Q: The target is a barstar family protein from Actinomadura, possibly one domain of it: MTTPPHWLTLTSDPVRAAVDGHACRTRAAFFREAARALAFPDYFGHNWDAFLDCLRDLDRPALTVARADELLADEDPRHLAILLGILAEWEVPTTLAAAPERMPVLRTRLAAALP

The starting binder is an antibody Fv, with heavy and light chains: VH: QVQLVQSGAEVKKPGSSVKVSCKASGGSIRVYLIGWVRQAPGQGLEWVGSVYAILGTVNYARKFQGRVTITADKSSNIAYMELTSLRFEDTAVYYCARFQESDDYSSPGDYSFYIAVWGQGTTVTVSS VL: QSALTQPPSASGSPGQSVTISCTGTYNDGSDFVSFSWYQQHAGKVPKLMIFEDSKRPSGVPDRFSGSKSGNTASLTVSGLQAEDEADYYCSSFDSINGVFVFGGGTKLTVL

Computed backbone of the complex, before any changes:
């Protein structure tokens, strides 16, 4: 991937992240951290359908992820593709941050996960 | 909340094609796995195939490979199943279904689905 | 080729318990993570009774219970009632092959 879509920003600059990719290597951890960071309601079901529904109900949501090279890294690659597809559907402003030396890993994973 | 409403019954001749529609309300079909299940008279449930539009993927049961096309139209919120080269044994009720991914996070790479919502079914009769 | 095997029939008297088994065949590298069960009365749309091996959707009576041990899922109907007479299908998703699979179905008769 040479140019990210308009809703997606990649950076190696310091960010104030809503979630830390290191704490979100699995789906279970991601759903827990995202629910906290985006203030999902207590009935959130911790699955992609529920994530989609809760995200849709937010007023102008945005997502910033530190150490994004580790985001869902312990999962089948399809799960990063699902997350990015959900964010793309509503063009949720998303910032993925990674250290300069990890940026190639992140870009490789994004190229495989984005359409 | 989500409802799936299918197109009406079809009577078709052998060798022809049928295209069944499934309109979703109360949610987008783009971000869900949408599948088709059929049931011939007196027979069991049989998965035909599924589309996961947000991932750009489609899977078909082996016996339908080459004869079935499953699509989803984002703008109309309608999924379609087209079955070609119809045979008498294709006579069945065809259900569309919205699949729900399981919450289980026990292992990396593990995932599963179950059918959360069923359409009302569309009877397709193949007769000469 | 993934397969789920159920007995073709089962029966019980009102008030009794009946257990229907569903065994996955894994000789082709299939991987069934969790099972679901569907009830179908004659001429009706199937209805989800159990998902994720043992969970019940809202509105399904607690006399319907599910379990899994190894590659075998079980549906138990306790306190059997006349309206429980139906066909019951187990199902699972084969995550290795990307296919959804149904068992052959079990016709439950209430005597």
């Amino acid at each position: 991937m040479t140019t990210p879509p308009h809703w997606l920003t990649l950076t190696s600059d310091p960010v104030r992240a809503a979630v830390d990719g290191h704490a979100c290597r699995t789906r279970a951890a991601f759903f827990r951290e995202a629910a906290r960071a985006l203030a999902f309601p207590d009935y959130f079901g911790h699955n992609w359908d529920a994530f989609l529904d809760c995200l849709r109900d937010l007023d102008r949501p945005a997502l910033t992820v530190a150490r994004a090279d580790e985001l869902l890294a312990d999962e089948d690659p399809r799960h990063l593709a699902i997350l990015l597809g959900i964010l793309a559907e509503w063009e949720v402003p998303t910032t993925l941050a990674a250290a300069p030396e990890r940026m190639p890993v992140l870009r490789t994973r994004l190229a495989a996960a984005l359409p | 909340q989500v409802q799936l409403v299918q197109s009406g019954a079809e009577v078709k001749k052998p060798g022809s094609s049928v295209k069944v529609s499934c309109k979703a309300s109360g949610g987008s079909i783009r971000v869900y796995l949408i599948g088709w299940v059929r049931q011939a008279p007196g027979q069991g449930l049989e998965w035909v195939g599924s589309v996961y539009a947000i991932l750009g993927t489609v899977n078909y049961a082996r016996k339908f490979q080459g004869r079935v096309t499953i699509t989803a139209d984002k703008s109309s919120n309608i999924a379609y199943m087209e079955l070609t080269s119809l045979r008498f044994e294709d006579t069945a009720v065809y259900y569309c279904a919205r699949f729900q991914e399981s919450d289980d996070y026990s292992s990396p790479g593990d995932y599963s689905f179950y059918i959360a919502v069923w359409g009302q079914g569309t009877t397709v009769t193949v007769s000469s | 080729q993934s397969a789920l095997t159920q007995p073709p029939s089962a029966s019980g008297s009102p008030g009794q318990s009946v257990t229907i088994s569903c065994t996955g065949t894994y000789n082709d590298g299939s991987d069934f993570v969790s099972f679901s069960w569907y009830q179908q009365h004659a001429g009706k749309v199937p209805k989800l009774m159990i998902f994720e091996d043992s969970k019940r959707p809202s509105g399904v009576p607690d006399r319907f219970s599910g379990s899994k041990s190894g590659n075998t899922a079980s549906l138990t109907v306790s306190g059997l009632q006349a309206e429980d007479e139906a066909d019951y299908y187990c199902s699972s998703f084969d995550s290795i092959n990307g296919v959804f699979v149904f068992g052959g179905g079990t016709k439950l008769t209430v005597l």

Where do they meet?

A: Every structure and outcome here is a computational prediction, and none comes from an assay. Numbering runs sequentially along each chain. The antibody's heavy chain sits on a mostly helical site. In CDR-H1, Arg30 forms a salt bridge with target Glu89, and Tyr32 rests on target Asp49. In CDR-H2, Ile54 and Leu55 cover a nonpolar patch of target Ala81, Ile82, Gly85 and Ile86. In CDR-H3, Glu101 pairs with target Arg27 and Arg78, and Tyr111 leans on the latter.

Q: Heavy R30S replaces the arginine paired with target Glu89. Is predicted binding better, or not?

A: Not. It's worse. The variant has no reliable placement on the target. Serine is short and uncharged, so losing the salt bridge is the likely cause.

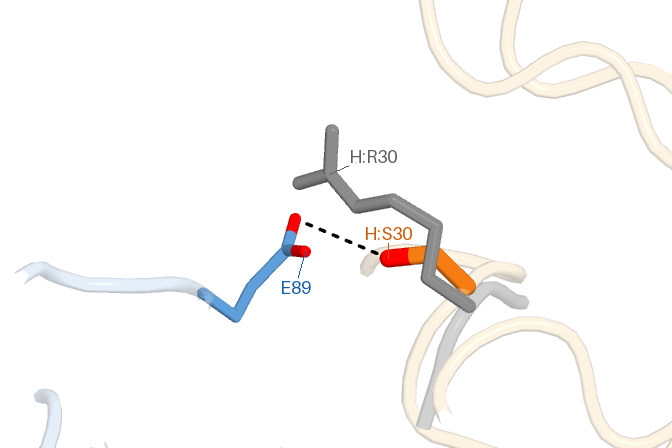
Heavy R30S beside target Glu89, with the old side chain gray, the new one orange and target residues blue. The close-ups each come from a single predicted structure, whose polar contacts are dashed; the text counts only contacts that most of the models share.

Q: Heavy Gln100, in CDR-H3, makes no lasting contact with the target. Tighter or looser predicted binding after Q100G?

A: Looser, and how the variant sits is uncertain. No lost contact explains this, though glycine may make the loop too flexible.

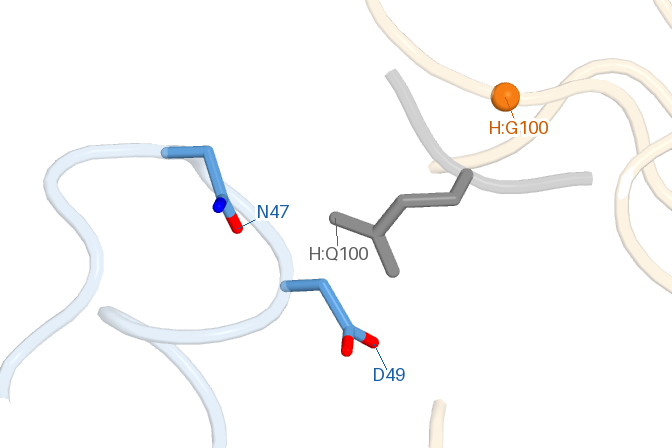
Heavy Q100G with target Asn47 and Asp49.

Q: Heavy Leu55 lies against target Ala81 and Ile82. Would the L55F variant be a stronger or a weaker candidate for binding?

A: Much weaker, the prediction suggests, with no convincing bound arrangement. Phenylalanine is also hydrophobic, but its broad, rigid ring may not fit where leucine does.

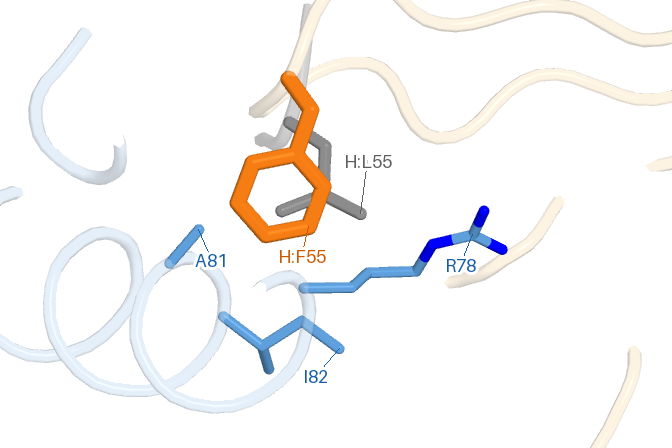
Heavy L55F with target Arg78, Ala81 and Ile82.

Q: Heavy Pro108, in CDR-H3, just grazes target Asp74. Is modelled binding better after P108R?

A: No, it's worse, and the placement is unreliable. Arginine might seem suited to the acidic target loop nearby, but proline's hold on the backbone may matter more.

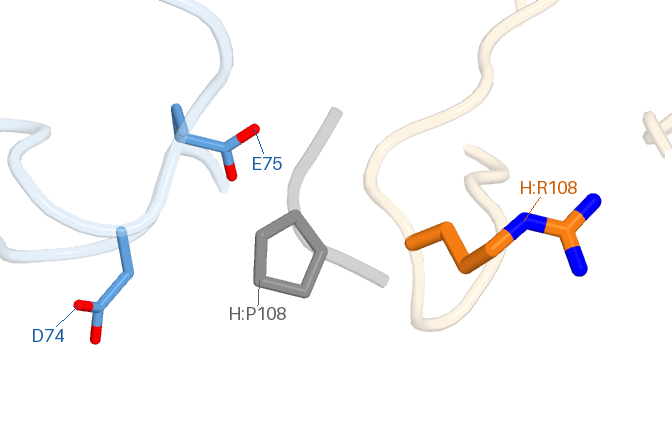
Heavy P108R, laid onto the earlier design's pose, with target Asp74 and Glu75.

Q: Heavy Tyr52, in CDR-H2, only brushes target Arg78 and Ile82. Tighter or looser binding after Y52F?

A: Much tighter, as predicted here, and this variant becomes the running best. Heavy Phe52 settles against target Ile82, while heavy Arg30 gains contact with target Trp90. The mutation removes only a hydroxyl, which probably lets the ring sit on a nonpolar surface without the cost of burying a polar group.

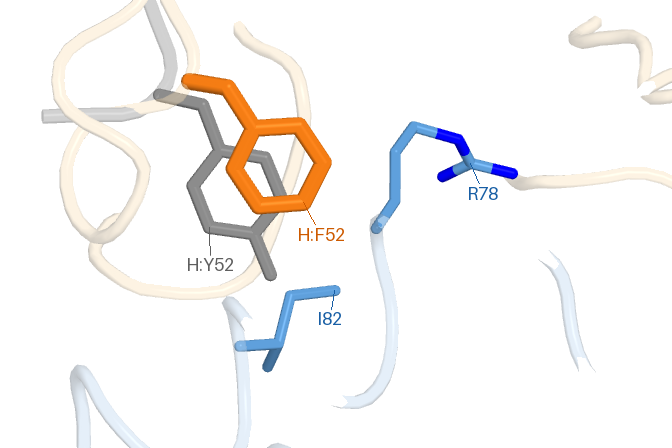
Heavy Y52F with target Arg78 and Ile82.

Q: With Y52F carried forward, heavy Ile54 touches target Ile82, Gly85 and Ile86. Would I54L make a stronger or a weaker candidate?

A: Neither; its predicted binding seems equivalent, and Ile54 stays. Leucine keeps those contacts and reaches target Glu89. Elsewhere, heavy Ser28 loses a backbone hydrogen bond to target Asp49, heavy Arg30 leaves target Trp90, and heavy Leu55 leaves target Ile82. Either isomer appears able to cover the patch.

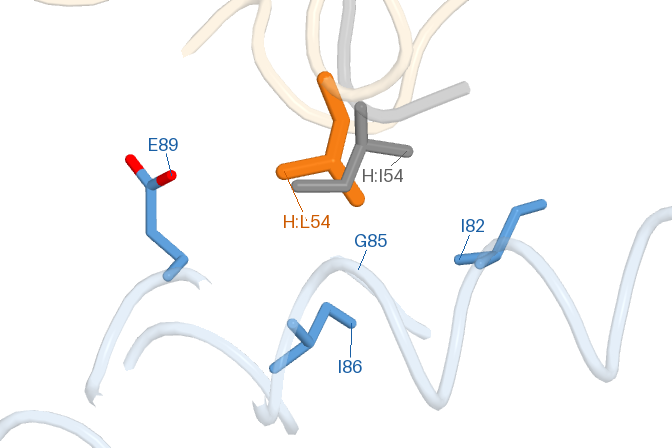
Heavy I54L with target Ile82, Gly85, Ile86 and Glu89.

Q: Heavy Val31, in CDR-H1, nestles against target Trp48, Asp49 and Ile86. Is binding better after V31T, or not?

A: Not. It's predicted to be far worse, with no dependable bound structure. Threonine has nearly valine's shape but trades a methyl for a hydroxyl, which is probably costly to bury beside tryptophan and isoleucine.

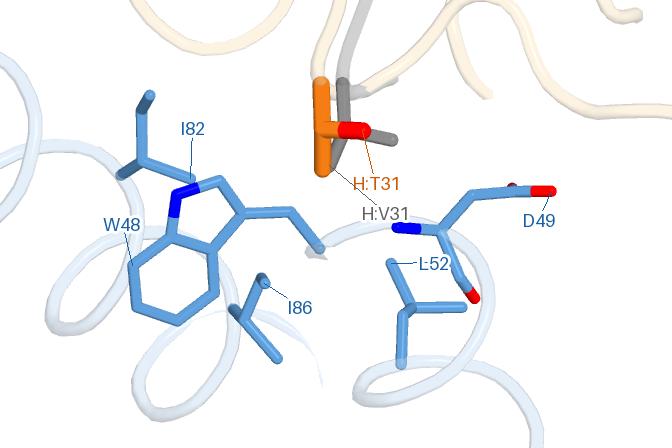
Heavy V31T with target Trp48, Asp49, Leu52, Ile82 and Ile86.

Q: Heavy Asp110, in CDR-H3, has no consistent partner on the target. Tighter or looser computed binding after D110G?

A: Looser. Glycine finds no partner either, so the contacts don't explain it. Extra loop flexibility is one possibility.

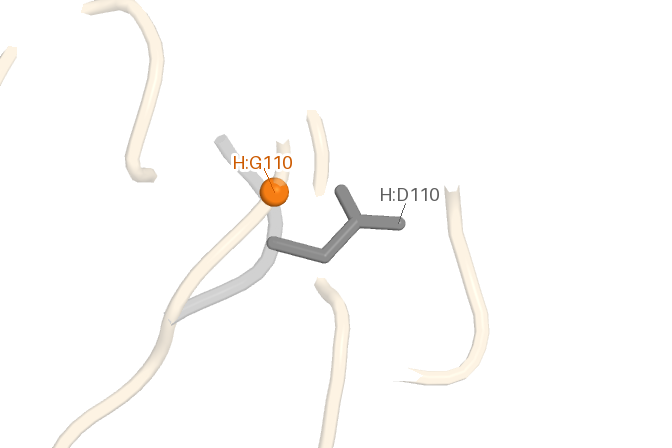
Heavy D110G, with no target residue close enough to draw.

Q: Would heavy D110H, replacing that same unpartnered aspartate, make a stronger or a weaker candidate?

A: Stronger, by the prediction, so D110H joins Y52F in the running best. Histidine makes no stable target contact itself. However, heavy Ser106 gains a hydrogen bond to target Arg27, and heavy Pro108 now rests on target Asp74 and Glu75. The effect is probably indirect, through loop shape. Removing the negative charge is unlikely to be the whole reason, since glycine does that too.

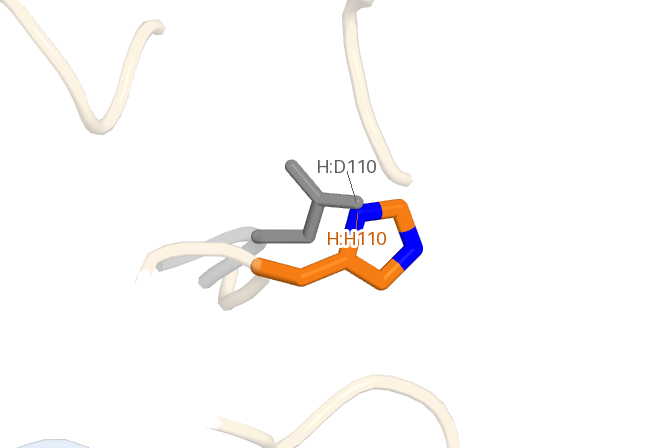
Heavy D110H, with no target residue near enough to show.

Q: Heavy Arg30 now lies along target Leu52, Glu89 and Trp90 and keeps its salt bridge. Is predicted binding better after R30Y?

A: No, it's far worse. Tyrosine has no lasting hold on the target. Heavy Val31 also loses target Asp49, and heavy Pro108 loses target Asp74. New contacts, including a salt bridge from heavy Arg98 to target Asp49, don't make up for it. Together with R30S, this suggests the position needs arginine's charge and reach.

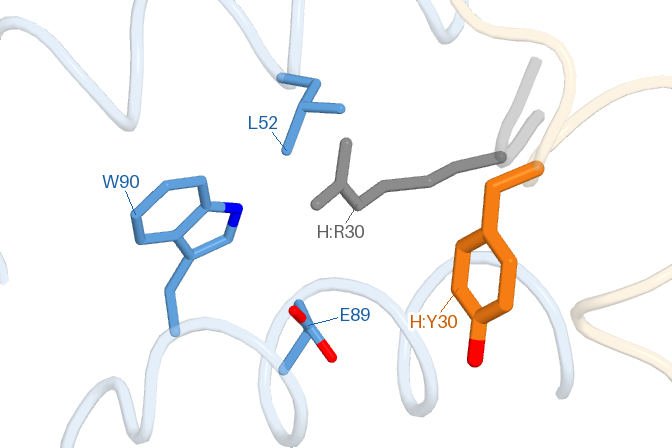
Heavy R30Y with target Leu52, Glu89 and Trp90.

Q: Heavy Tyr32 rests on target Asp49 and hydrogen-bonds to it. Tighter or looser modelled binding after Y32H?

A: Neither, really, so Tyr32 stays. Histidine only skims target Asp49, which suggests that the tyrosine's hydrogen bond adds little overall.

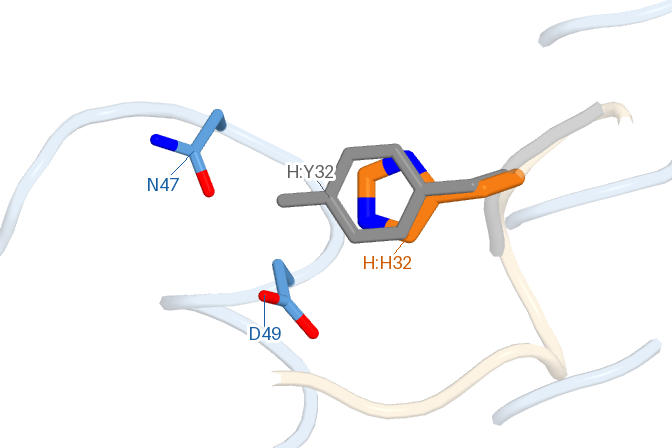
Heavy Y32H with target Asn47 and Asp49.

Q: In the running best, heavy Leu55 touches target Arg78, Ala81 and Ile82. Would L55W make a stronger or a weaker candidate?

A: Much weaker, it seems from the prediction. Tryptophan hydrogen-bonds to the backbone of target Ala81 and spreads onto target Leu84, Gly85, Ala88, Leu114 and Pro115. The antibody shifts, gaining some other contacts but losing the salt bridge from heavy Glu101 to target Arg78, the bond from heavy Ser28 to target Asp49, and heavy Ile54's contact with target Ile82. The bulky ring probably finds room only by displacing the rest of the interface.

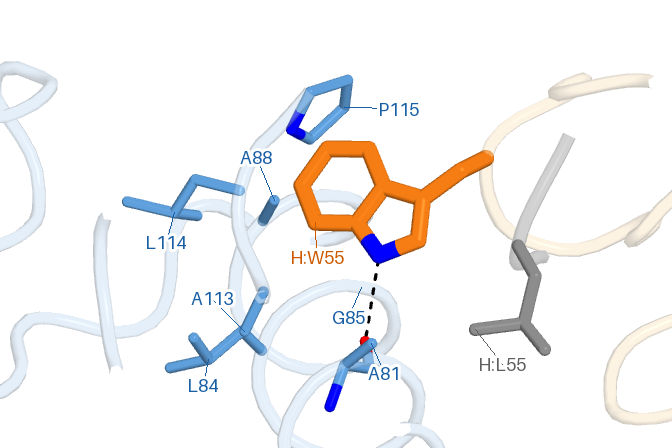
Heavy L55W with target Ala81, Leu84, Gly85, Ala88, Leu114 and Pro115.

Q: Heavy L55P puts proline in place of that same leucine. Is binding better, or not?

A: Not. It's expected to be far worse. Proline keeps only target Ala81. Heavy Phe52 moves from target Ile82 to Arg78, heavy Ser28 loses its bond to target Asp49, and heavy Arg30 no longer lies against target Glu89. Proline likely covers too little and may distort the loop. Taken with the two aromatic variants, this points to a need for leucine's size and shape.

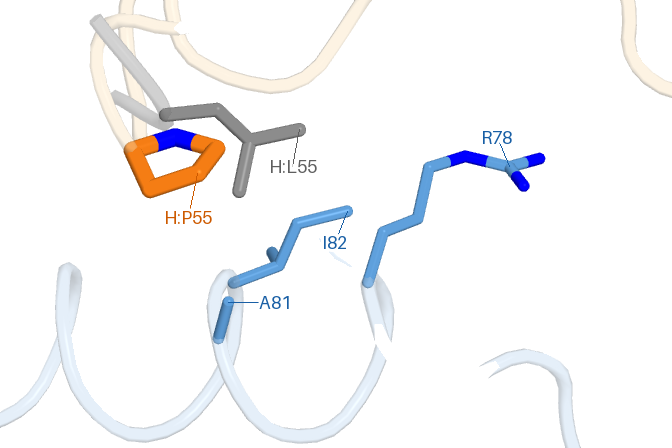
Heavy L55P with target Arg78, Ala81 and Ile82.

Q: Heavy Phe52 sits against target Ile82. Tighter or looser predicted binding after F52Q?

A: Looser. Glutamine hardly reaches target Ile82, heavy Arg30 loses target Leu52, and heavy Val31 loses target Asp49 and Ile86. As with tyrosine, a polar tip seems to suit this spot less well than a plain ring.

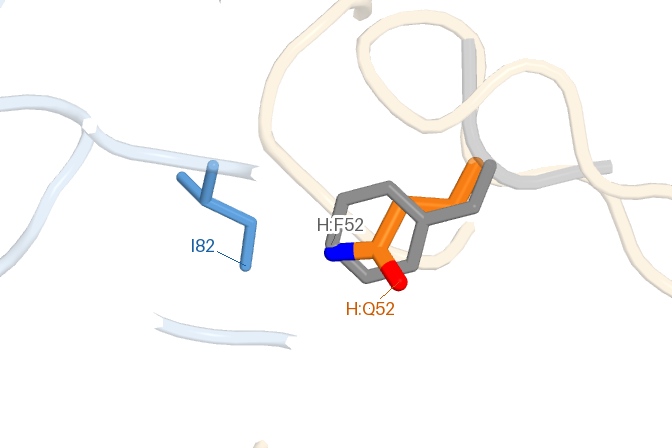
Heavy F52Q with target Ile82.

Q: Which design is best overall?

A: Heavy Y52F+D110H, which is predicted to bind far better than the start and has a confidently modelled interface: VH: QVQLVQSGAEVKKPGSSVKVSCKASGGSIRVYLIGWVRQAPGQGLEWVGSVFAILGTVNYARKFQGRVTITADKSSNIAYMELTSLRFEDTAVYYCARFQESDDYSSPGHYSFYIAVWGQGTTVTVSS VL: QSALTQPPSASGSPGQSVTISCTGTYNDGSDFVSFSWYQQHAGKVPKLMIFEDSKRPSGVPDRFSGSKSGNTASLTVSGLQAEDEADYYCSSFDSINGVFVFGGGTKLTVL

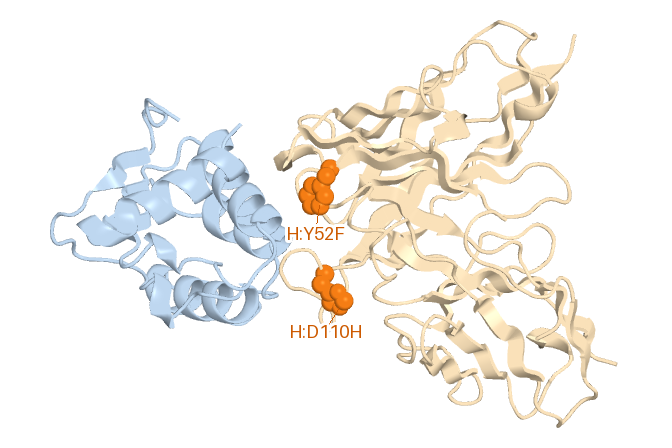
The whole final complex, with the target pale blue, the binder pale orange and the side chains of heavy Y52F+D110H as orange spheres.

Q: What does this target want from a binder?

A: The predictions favor closely fitted nonpolar side chains over target Trp48 and the helix from Ala81 to Ile86: heavy Val31, Phe52 and Leu55, with isoleucine or leucine at heavy 54. Around them lie complementary charges. Heavy Arg30 pairs with target Glu89, as does heavy framework Lys74, and heavy Glu101 pairs with target Arg27 and Arg78, though of these only Arg30 is varied.

In CDR-H3, they favor Gln100, Pro108 and His110, possibly for loop shape, while heavy 32 accepts tyrosine or histidine. On the heavy chain, they argue against polar groups at 31 and 52, aromatic rings or proline at 55, glycine at 100 or 110, arginine at 108, and giving up Arg30.